Designing an antibody against a transposase N-terminal domain

This site mixes charged side chains with hydrophobic ones across helices, strands and a loop. A binder must cover the greasy surface while paying for the water it strips from polar groups. The target is an IS111A/IS1328/IS1533 transposase N-terminal domain-containing protein from Bacillota. Every structure and outcome here reflects a computer model's view of the interface, not a laboratory measurement.

Target sequence: MKYTQNKKILQVTEETLIIGVDIASEIHYARAFDYRGLEVGRLLKFSNDTEGFGQFTTWVGAIKEKKH

Starting antibody Fv: VH: EVQLEESGGGLVTPGGSLRLSCAASGYTIRKFYSSWVRQTPEKRLEWVAFIPPNIGSTSYPDTVKGRFTISRDDAKNTLYLQMSSLQSEDTAMYYCTRDSVFGMEYWGRGTTLTVSS VL: QAVVTQESALTTSPGETVTLTCRSSTGAVADRYLANWVQEKPDHLFTGLIGATDTRFAGVPVRFSGSLIGGKAALTITGAQTEDEAIYFCALEHNYRYVFGGGTKLTVL

This is the structural model for those sequences.
């Protein structure tokens, strides 16, 4: 177990994508970063409803497609 | 295919108002970031309005804040720029853009605004 | 208020590699900005090339690439072609606000 987690940490690659989400009661924010910690896309502000989470899913998919 | 067509430009006297339209096709305008960008007679580009998808807040540079309003009509799939208190320095070719999460990707052909006495 | 600076003009030849740069008066591009690169051809034909500093838009030839060099955004054309003669603008973006550079006139002879 311990060695497996260390191997996963050591396998962070240039393809690693980090999504930070700031959750609030009515409005949420998302930012995306690459393995270097550099922002790789525009900030998304989205509503706390079906349309907003659909927008978030689309936003994540668009970033993932280009960044592999 | 993504296409953008601006319209509504013309000649206006200082202090006047005008609304530009940007008809969008090939995509759903509410789901994308959009901008208005102008090119001055000196060939400089200046961003003048930004609207994010969904419920994102609009954004403007200080030079036009309070005078210009970006909006969209989802039923017509159309972006607008409402301009008021127009001044001679607002004379430019105005372009709308369909932006991705990465930046300004597709540009329209532009529409000309001339503000002159 | 940020000032975004680009070379005024560059000349290259077909087959050569040329690099255009874009810098901010307020600091290194990597620290706070997403860089956009836009091509203008006659008559008022604007095309997005690169967004988020290094992401090529669909349909843009692979000879165009974006990167960071020494705290500046860079557009590199590897193997320039005569049709690449154009004006190239960068825009530096942070939190839904952006500033354009003055543009670089690229001549290919």
């Amino acid at each position: 177990m311990k060695y497996t987690q260390n191997k996963k940490i050591l396998q962070v690659t240039e393809e690693t994508l980090i999504i930070g989400v700031d959750i609030a009661s009515e409005i949420h924010y998302a930012r995306a970063f690459d393995y270097r910690g550099l922002e790789v896309g525009r900030l998304l502000k989205f509503s706390n409803d079906t349309e907003g989470f659909g927008q978030f899913t689309t936003w994540v998919g668009a970033i993932k497609e280009k960044k592999h | 295919e993504v296409q953008l067509e601006e319209s509504g430009g013309g000649l206006v006297t200082p202090g006047g108002s005008l609304r530009l339209s940007c008809a969008a096709s090939g995509y759903t305008i509410r789901k994308f970031y959009s901008s208005w960008v102008r090119q001055t007679p000196e060939k400089r580009l200046e961003w003048v309005a930004f609207i994010p998808p969904n419920i994102g807040s609009t954004s403007y540079p200080d030079t036009v804040k309070g005078r210009f309003t970006i909006s969209r009509d989802d039923a017509k799939n159309t972006l607008y720029l409402q301009m008021s208190s127009l001044q001679s320095e607002d004379t430019a070719m105005y372009y709308c853009t369909r932006d991705s999460v990465f930046g300004m990707e597709y540009w329209g052909r532009g529409t000309t605004l001339t503000v002159s006495s | 208020q940020a000032v975004v600076t680009q070379e005024s003009a560059l000349t290259t030849s077909p087959g050569e590699t040329v690099t255009l740069t874009c810098r901010s008066s307020t600091g290194a591009v990597a620290d706070r900005y997403l860089a956009n690169w836009v091509q203008e051809k006659p008559d008022h034909l604007f095309t997005g090339l690169i967004g988020a500093t290094d992401t090529r838009f669909a349909g843009v030839p692979v000879r165009f690439s974006g990167s960071l060099i020494g705290g500046k955004a860079a557009l590199t054309i590897t193997g320039a072609q005569t049709e690449d003669e154009a004006i190239y603008f960068c825009a530096l973006e942070h939190n839904y606000r952006y500033v354009f550079g003055g543009g670089t006139k690229l001549t290919v002879l």

Numbering is sequential along each chain. Binder residues are marked heavy-chain or light-chain, and other numbered residues are the target's. Each step edits the template, the best design so far.

Step 1. Problem: With heavy-chain P to D at position 52, is the variant predicted to hold the target as well as before? Solution: Yes, and even better, so it becomes the template. This CDR-H2 proline has no steady contact, and aspartate only grazes K45. Heavy-chain N54 gains a hydrogen bond to Q55 and light-chain Y98 one to R42, while other contacts disappear. The benefit may be indirect, through a resettled loop.

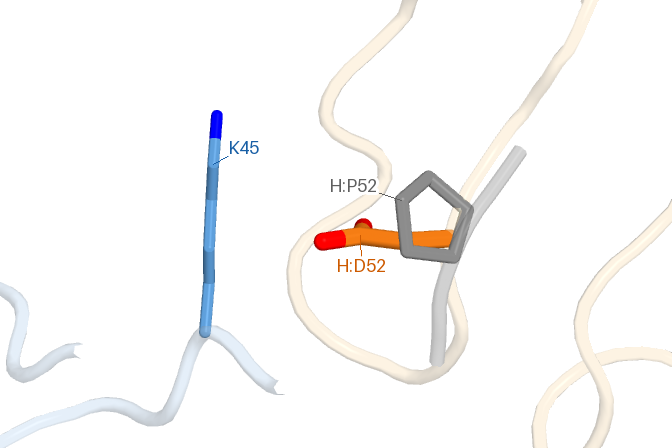
Heavy-chain P to D at position 52 near K45, with the old side chain gray, the new one orange and target residues blue. The close-ups each come from a single predicted structure, whose polar contacts are dashed; the text counts only contacts that most of the models share.

Step 2. Problem: Should we expect heavy-chain N to L at position 54 to leave binding intact, or change it? Solution: Change it, for the worse, so the template stays. The CDR-H2 asparagine touches and hydrogen-bonds to helical Q55. Leucine rests against E51 and Q55 but cannot bond to either, which probably costs it here.

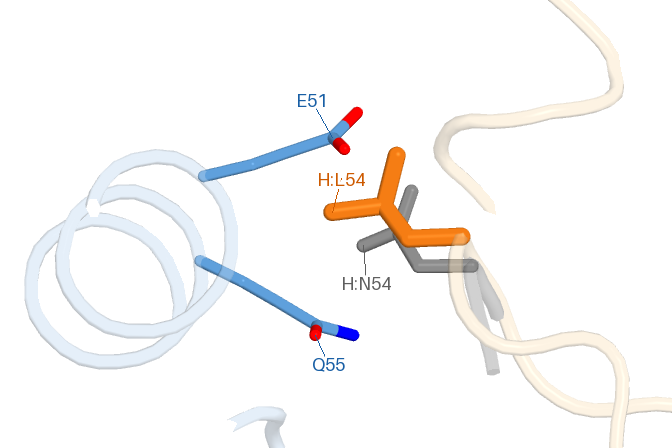
Heavy-chain N to L at position 54, with E51 and Q55.

Step 3. Problem: Does light-chain T to V at position 55 give a stronger predicted binder? Solution: No, an equivalent one, and the template stays. Valine, similar in shape to this CDR-L2 threonine, keeps the contact with K66 but loses the hydrogen bond to K67. That bond apparently matters little.

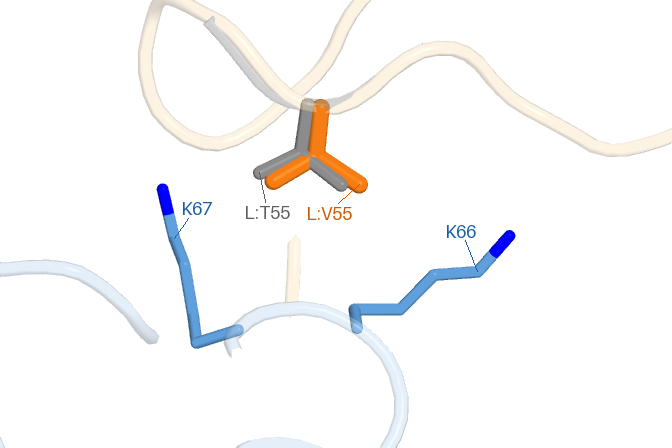
Light-chain T to V at position 55, with K66 and K67.

Step 4. Problem: True or false: combining heavy-chain N to L at position 54 with light-chain T to V at position 55 would beat the template in modelled binding. Solution: False, it would underperform, and is dropped. The hydrogen bonds to Q55 and K67 both give way to simple packing. Steps 2 and 3 point to the leucine as the liability.

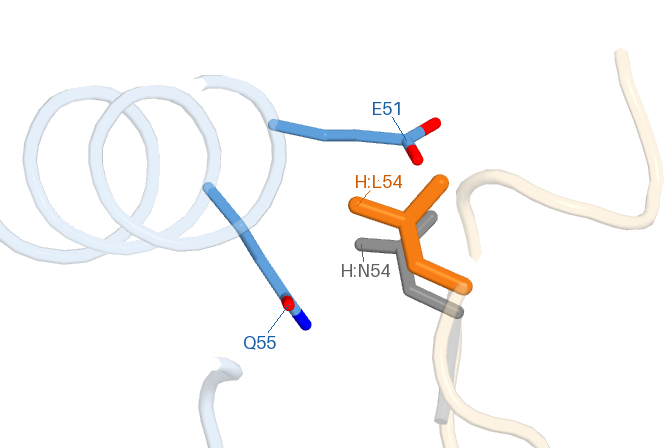
Heavy-chain N to L at position 54 in the double variant, with E51 and Q55.

Step 5. Problem: If we make heavy-chain Y to I at position 33, do we lose predicted affinity? Solution: Yes, it falls, and the template stays. The CDR-H1 tyrosine lies against R42 in the target's loop and hydrogen-bonds to the L43 backbone. Isoleucine scarcely reaches R42, and having neither a ring nor a polar group, seems a poor partner for arginine.

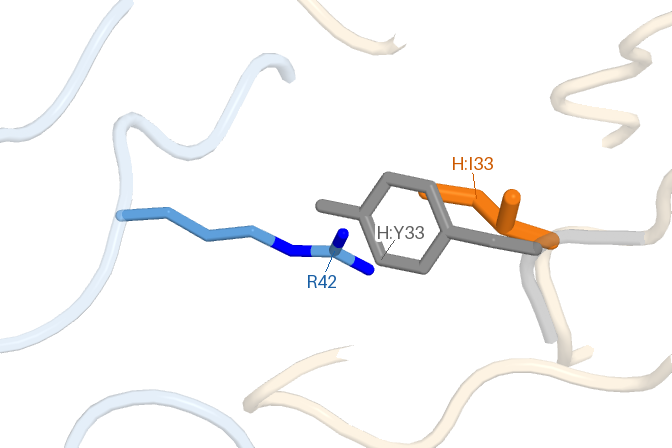
Heavy-chain Y to I at position 33 beside R42, with the old binder overlaid on the new pose.

Step 6. Problem: With heavy-chain S to D at position 57 and F to W at position 102, is the predicted hold as good as before? Solution: No, it is weaker, and neither edit is kept. In CDR-H2, aspartate turns a hydrogen bond with K45 into a salt bridge. In CDR-H3, tryptophan adds G41 to phenylalanine's contacts with V40, I63 and K66. Heavy-chain I55 loses F46, but the contacts do not single out a cause.

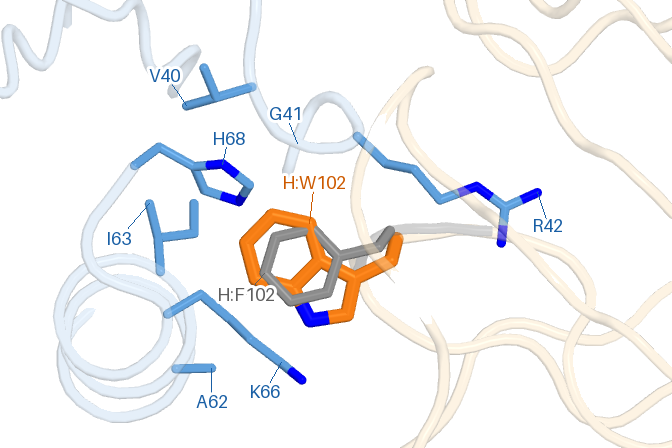
Heavy-chain F to W at position 102, with target residues including V40, G41, I63 and K66.

Step 7. Problem: Should we expect heavy-chain S to D at position 57 plus light-chain Y to F at position 96 to change binding? Solution: Yes, greatly for the worse, so both are dropped. Aspartate again pairs with K45. In CDR-L3, phenylalanine keeps touching L43 and K45 and adds R42, but lacks tyrosine's hydrogen bond to the L43 backbone. This step alone cannot divide the blame.

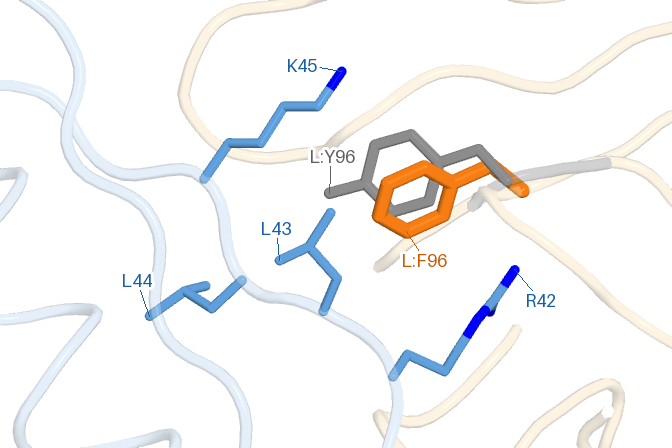
Light-chain Y to F at position 96, with R42, L43, L44 and K45.

Step 8. Problem: Does heavy-chain I to R at position 55 give a stronger predicted binder? Solution: No, a far weaker one, and the template stays. The CDR-H2 isoleucine sits against the strand residues I27, K45 and F46. With arginine, the model cannot place the binder reliably. A positive charge plausibly clashes with this greasy, lysine-edged patch.

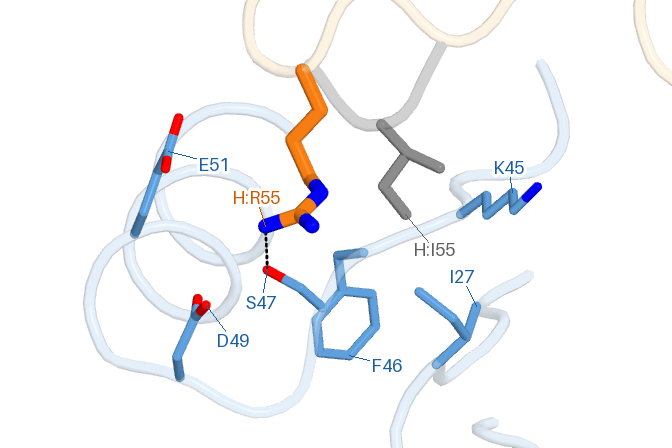
Heavy-chain I to R at position 55, with target residues including I27, K45 and F46.

Step 9. Problem: True or false: heavy-chain D to W at position 99 would improve modelled binding. Solution: False, it would underperform badly, and is dropped. The CDR-H3 aspartate touches R42 and forms a salt bridge with it. Tryptophan leaves the binding geometry uncertain, presumably because it removes the countercharge and adds bulk.

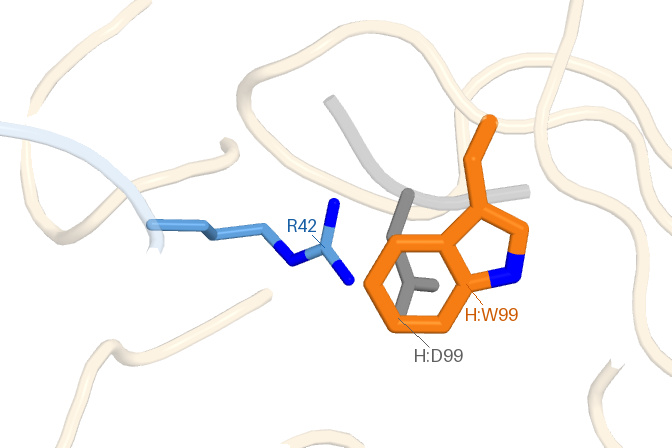
Heavy-chain D to W at position 99, with R42.

Step 10. Problem: If we make heavy-chain Y to L at position 33 and N to L at position 54, do we lose predicted affinity? Solution: Yes, it falls sharply, and the template stays. Neither leucine can replace the hydrogen bonds to L43 and Q55, and no dependable arrangement emerges. The drop exceeds that in step 2, suggesting that leucine, like isoleucine, suits heavy-chain position 33 poorly.

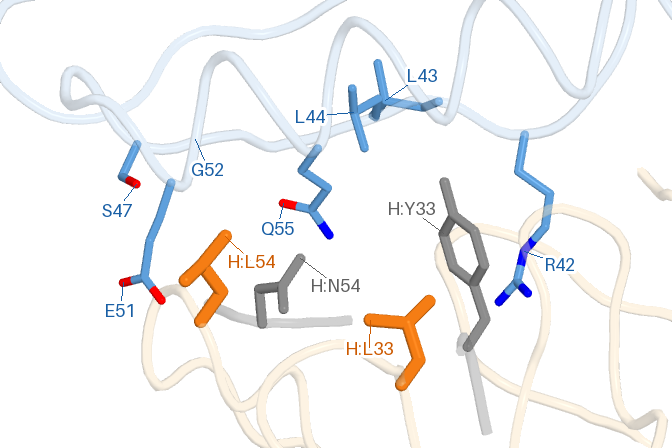
Heavy-chain Y to L at position 33 and N to L at position 54, with target residues including R42, L43 and Q55.

Step 11. Problem: With heavy-chain R to K at position 30 and light-chain E to L at position 93, is the predicted hold as good as before? Solution: No, it is much weaker, and both are dropped. In CDR-H1, lysine loses arginine's salt bridge to E51. In CDR-L3, leucine touches R42 without glutamate's salt bridge. Hydrogen bonds to the L43 backbone also vanish. Covering R42 while removing a countercharge may be costly, though neither edit is isolated.

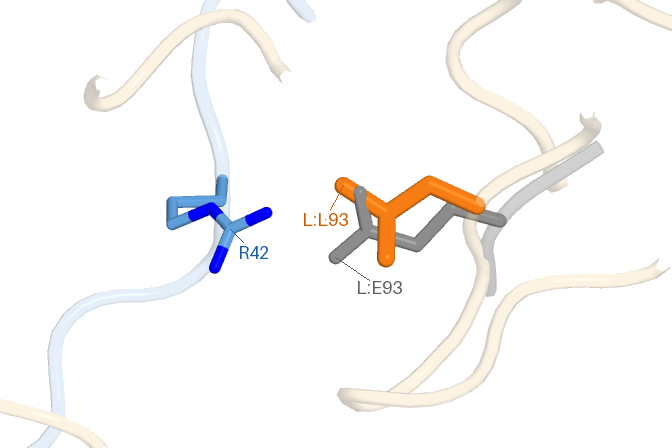
Light-chain E to L at position 93, with R42.

Step 12. Problem: Should we expect light-chain E to Y at position 93 to leave binding intact, or change it? Solution: Change it, for the worse, so the template stays. Tyrosine still meets R42, but the salt bridge is gone. Even a polar ring seems unable to replace the negative charge.

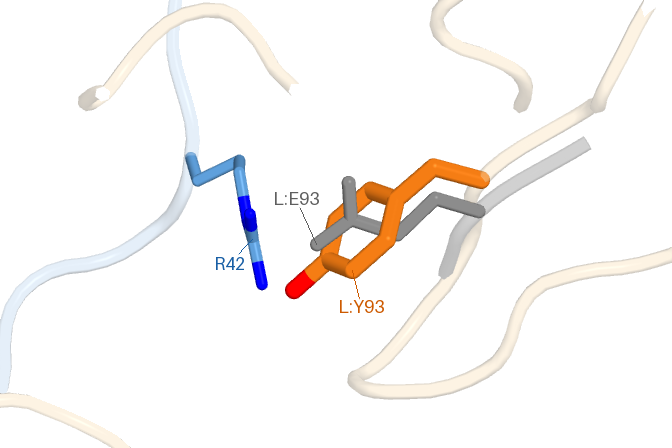
Light-chain E to Y at position 93, with R42.

Step 13. Problem: Does heavy-chain G to W at position 103 give a stronger predicted binder? Solution: No, a far weaker one, and it is dropped. The CDR-H3 glycine just brushes R42, and with tryptophan the model finds no trustworthy fit. There is probably no room for a large side chain.

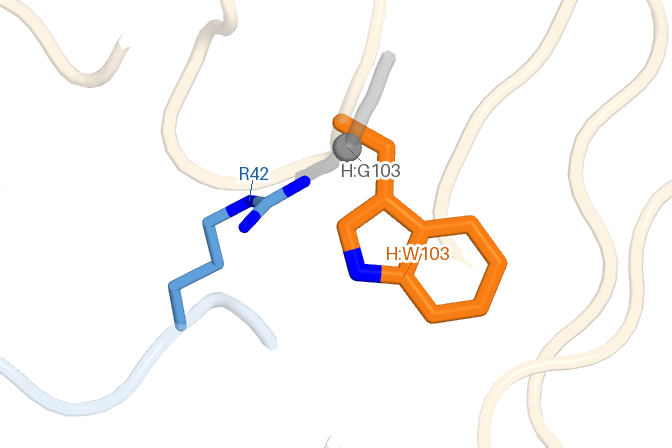
Heavy-chain G to W at position 103, with R42.

Step 14. Problem: True or false: light-chain Y to F at position 96, alone, would improve modelled binding. Solution: False, it would underperform, and the template stays. The ring still meets L43 and K45, so the hydroxyl's bond to the L43 backbone appears valuable. The larger loss in step 7 suggests that heavy-chain D57 adds harm there despite its salt bridge.

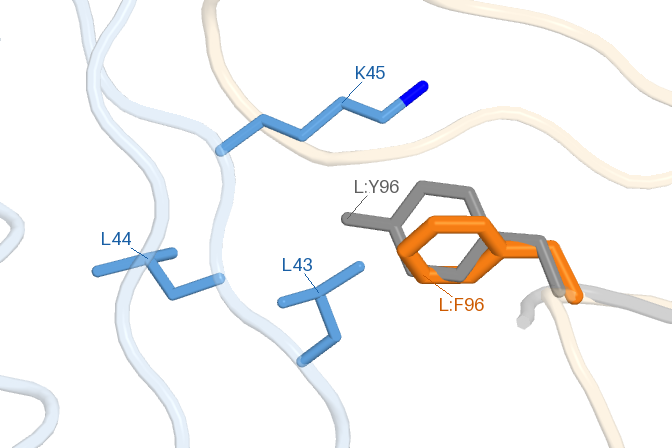
Light-chain Y to F at position 96, with L43, L44 and K45.

Step 15. Problem: If we make heavy-chain G to R at position 103, do we lose predicted affinity? Solution: Yes, it falls steeply, and the edit is dropped. Glycine's faint contact with R42 gives way to an unresolved interface. Crowding would explain both this result and step 13, and arginine may also repel R42.

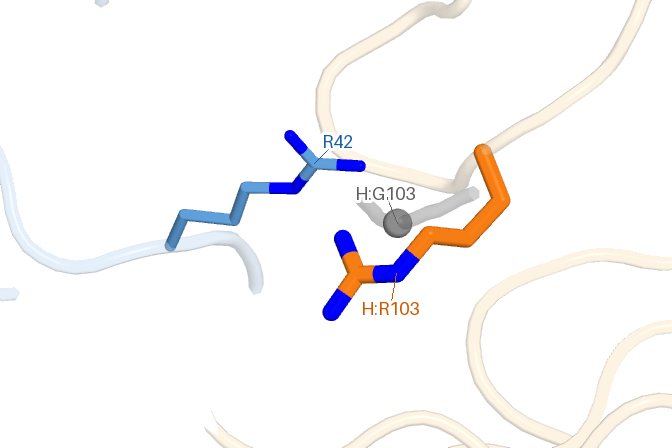
Heavy-chain G to R at position 103, with R42.

Step 16. Problem: With heavy-chain R to G at position 30 and Y to S at position 33, is the predicted hold as good as before? Solution: Yes, about as good, so the template stays. Glycine gives up the E51 salt bridge. Serine loses tyrosine's packing and its bond to L43, but hydrogen-bonds to R42. A small polar group may therefore serve here, although the paired edit clouds that inference.

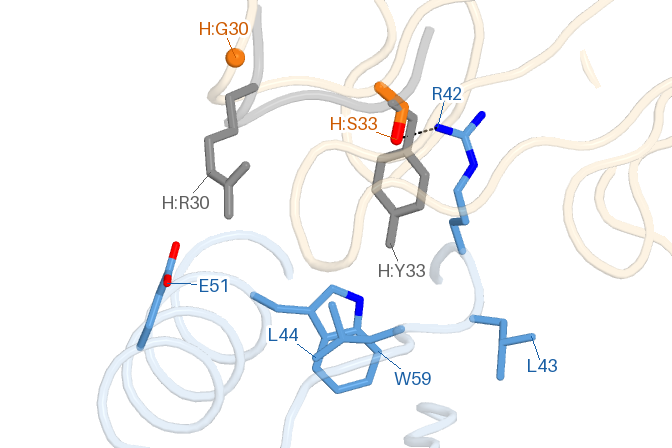
Heavy-chain R to G at position 30 and Y to S at position 33, with target residues including R42, L43 and E51.

Step 17. Problem: Should we expect heavy-chain Y to W at position 33 plus N to L at position 54 to change binding? Solution: Yes, for the better, and both enter the template. Tryptophan gives up the bond to L43 but spans R42, L44 and W59. Leucine again trades the Q55 hydrogen bond for contact with E51. Since leucine alone hurts in step 2, tryptophan earns the credit, probably by bridging loop, strand and helix with its broad ring.

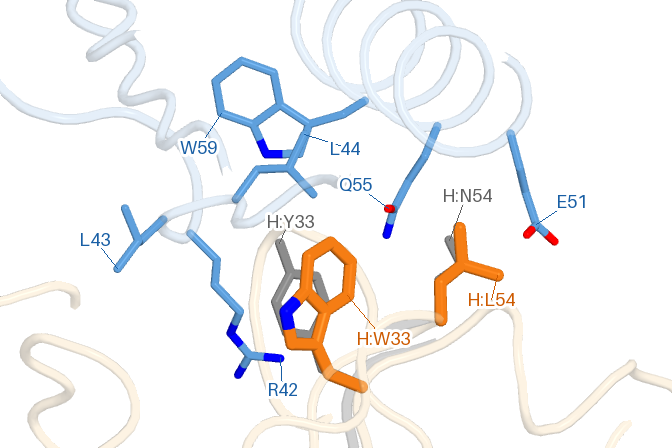
Heavy-chain Y to W at position 33 and N to L at position 54, with target residues including R42, L44, Q55 and W59.

Step 18. Problem: Do heavy-chain R to D at position 30 and light-chain Y to F at position 98 give a stronger predicted binder? Solution: Yes, stronger, and both are kept. Aspartate loses the E51 salt bridge and makes no lasting contact. In CDR-L3, phenylalanine lies against R42 where tyrosine offers a hydrogen bond. A ring can suit arginine's flat, charged end, but neither edit is tested alone.

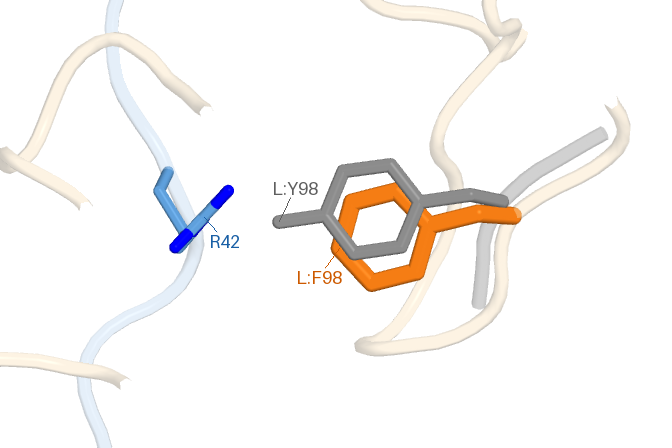
Light-chain Y to F at position 98, with R42.

The step 18 design is the best overall, with a confidently modelled interface and far better predicted binding than the start. It carries heavy-chain D30, W33, D52 and L54 and light-chain F98.

Final design: VH: EVQLEESGGGLVTPGGSLRLSCAASGYTIDKFWSSWVRQTPEKRLEWVAFIDPLIGSTSYPDTVKGRFTISRDDAKNTLYLQMSSLQSEDTAMYYCTRDSVFGMEYWGRGTTLTVSS VL: QAVVTQESALTTSPGETVTLTCRSSTGAVADRYLANWVQEKPDHLFTGLIGATDTRFAGVPVRFSGSLIGGKAALTITGAQTEDEAIYFCALEHNYRFVFGGGTKLTVL

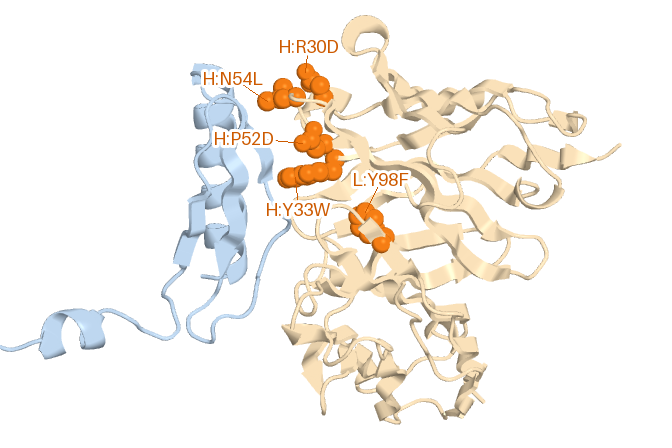
The final complex, with the target pale blue, the binder pale orange and side chains that differ from the start as orange spheres.

The predictions favor a binder built around R42. They favor acids at heavy-chain 99 and light-chain 93 to meet its charge, and tryptophan at heavy-chain 33 to reach L44 and W59 as well. The rings of heavy-chain F50 and light-chain F98 also flank this arginine. Nearby, they favor aspartate over proline at heavy-chain 52, hydrophobic heavy-chain I55 against I27 and F46, and the hydroxyl of light-chain Y96 bonded to the target's backbone. Heavy-chain V101 and F102 cover I63, while the E51 salt bridge and the hydrogen bond to K67 appear dispensable.

The predictions disfavor removing either acid beside R42, putting isoleucine or leucine at heavy-chain 33, placing arginine at heavy-chain 55, and replacing heavy-chain G103 with a large side chain. Aspartate at heavy-chain 57 is also suspect, despite its salt bridge to K45.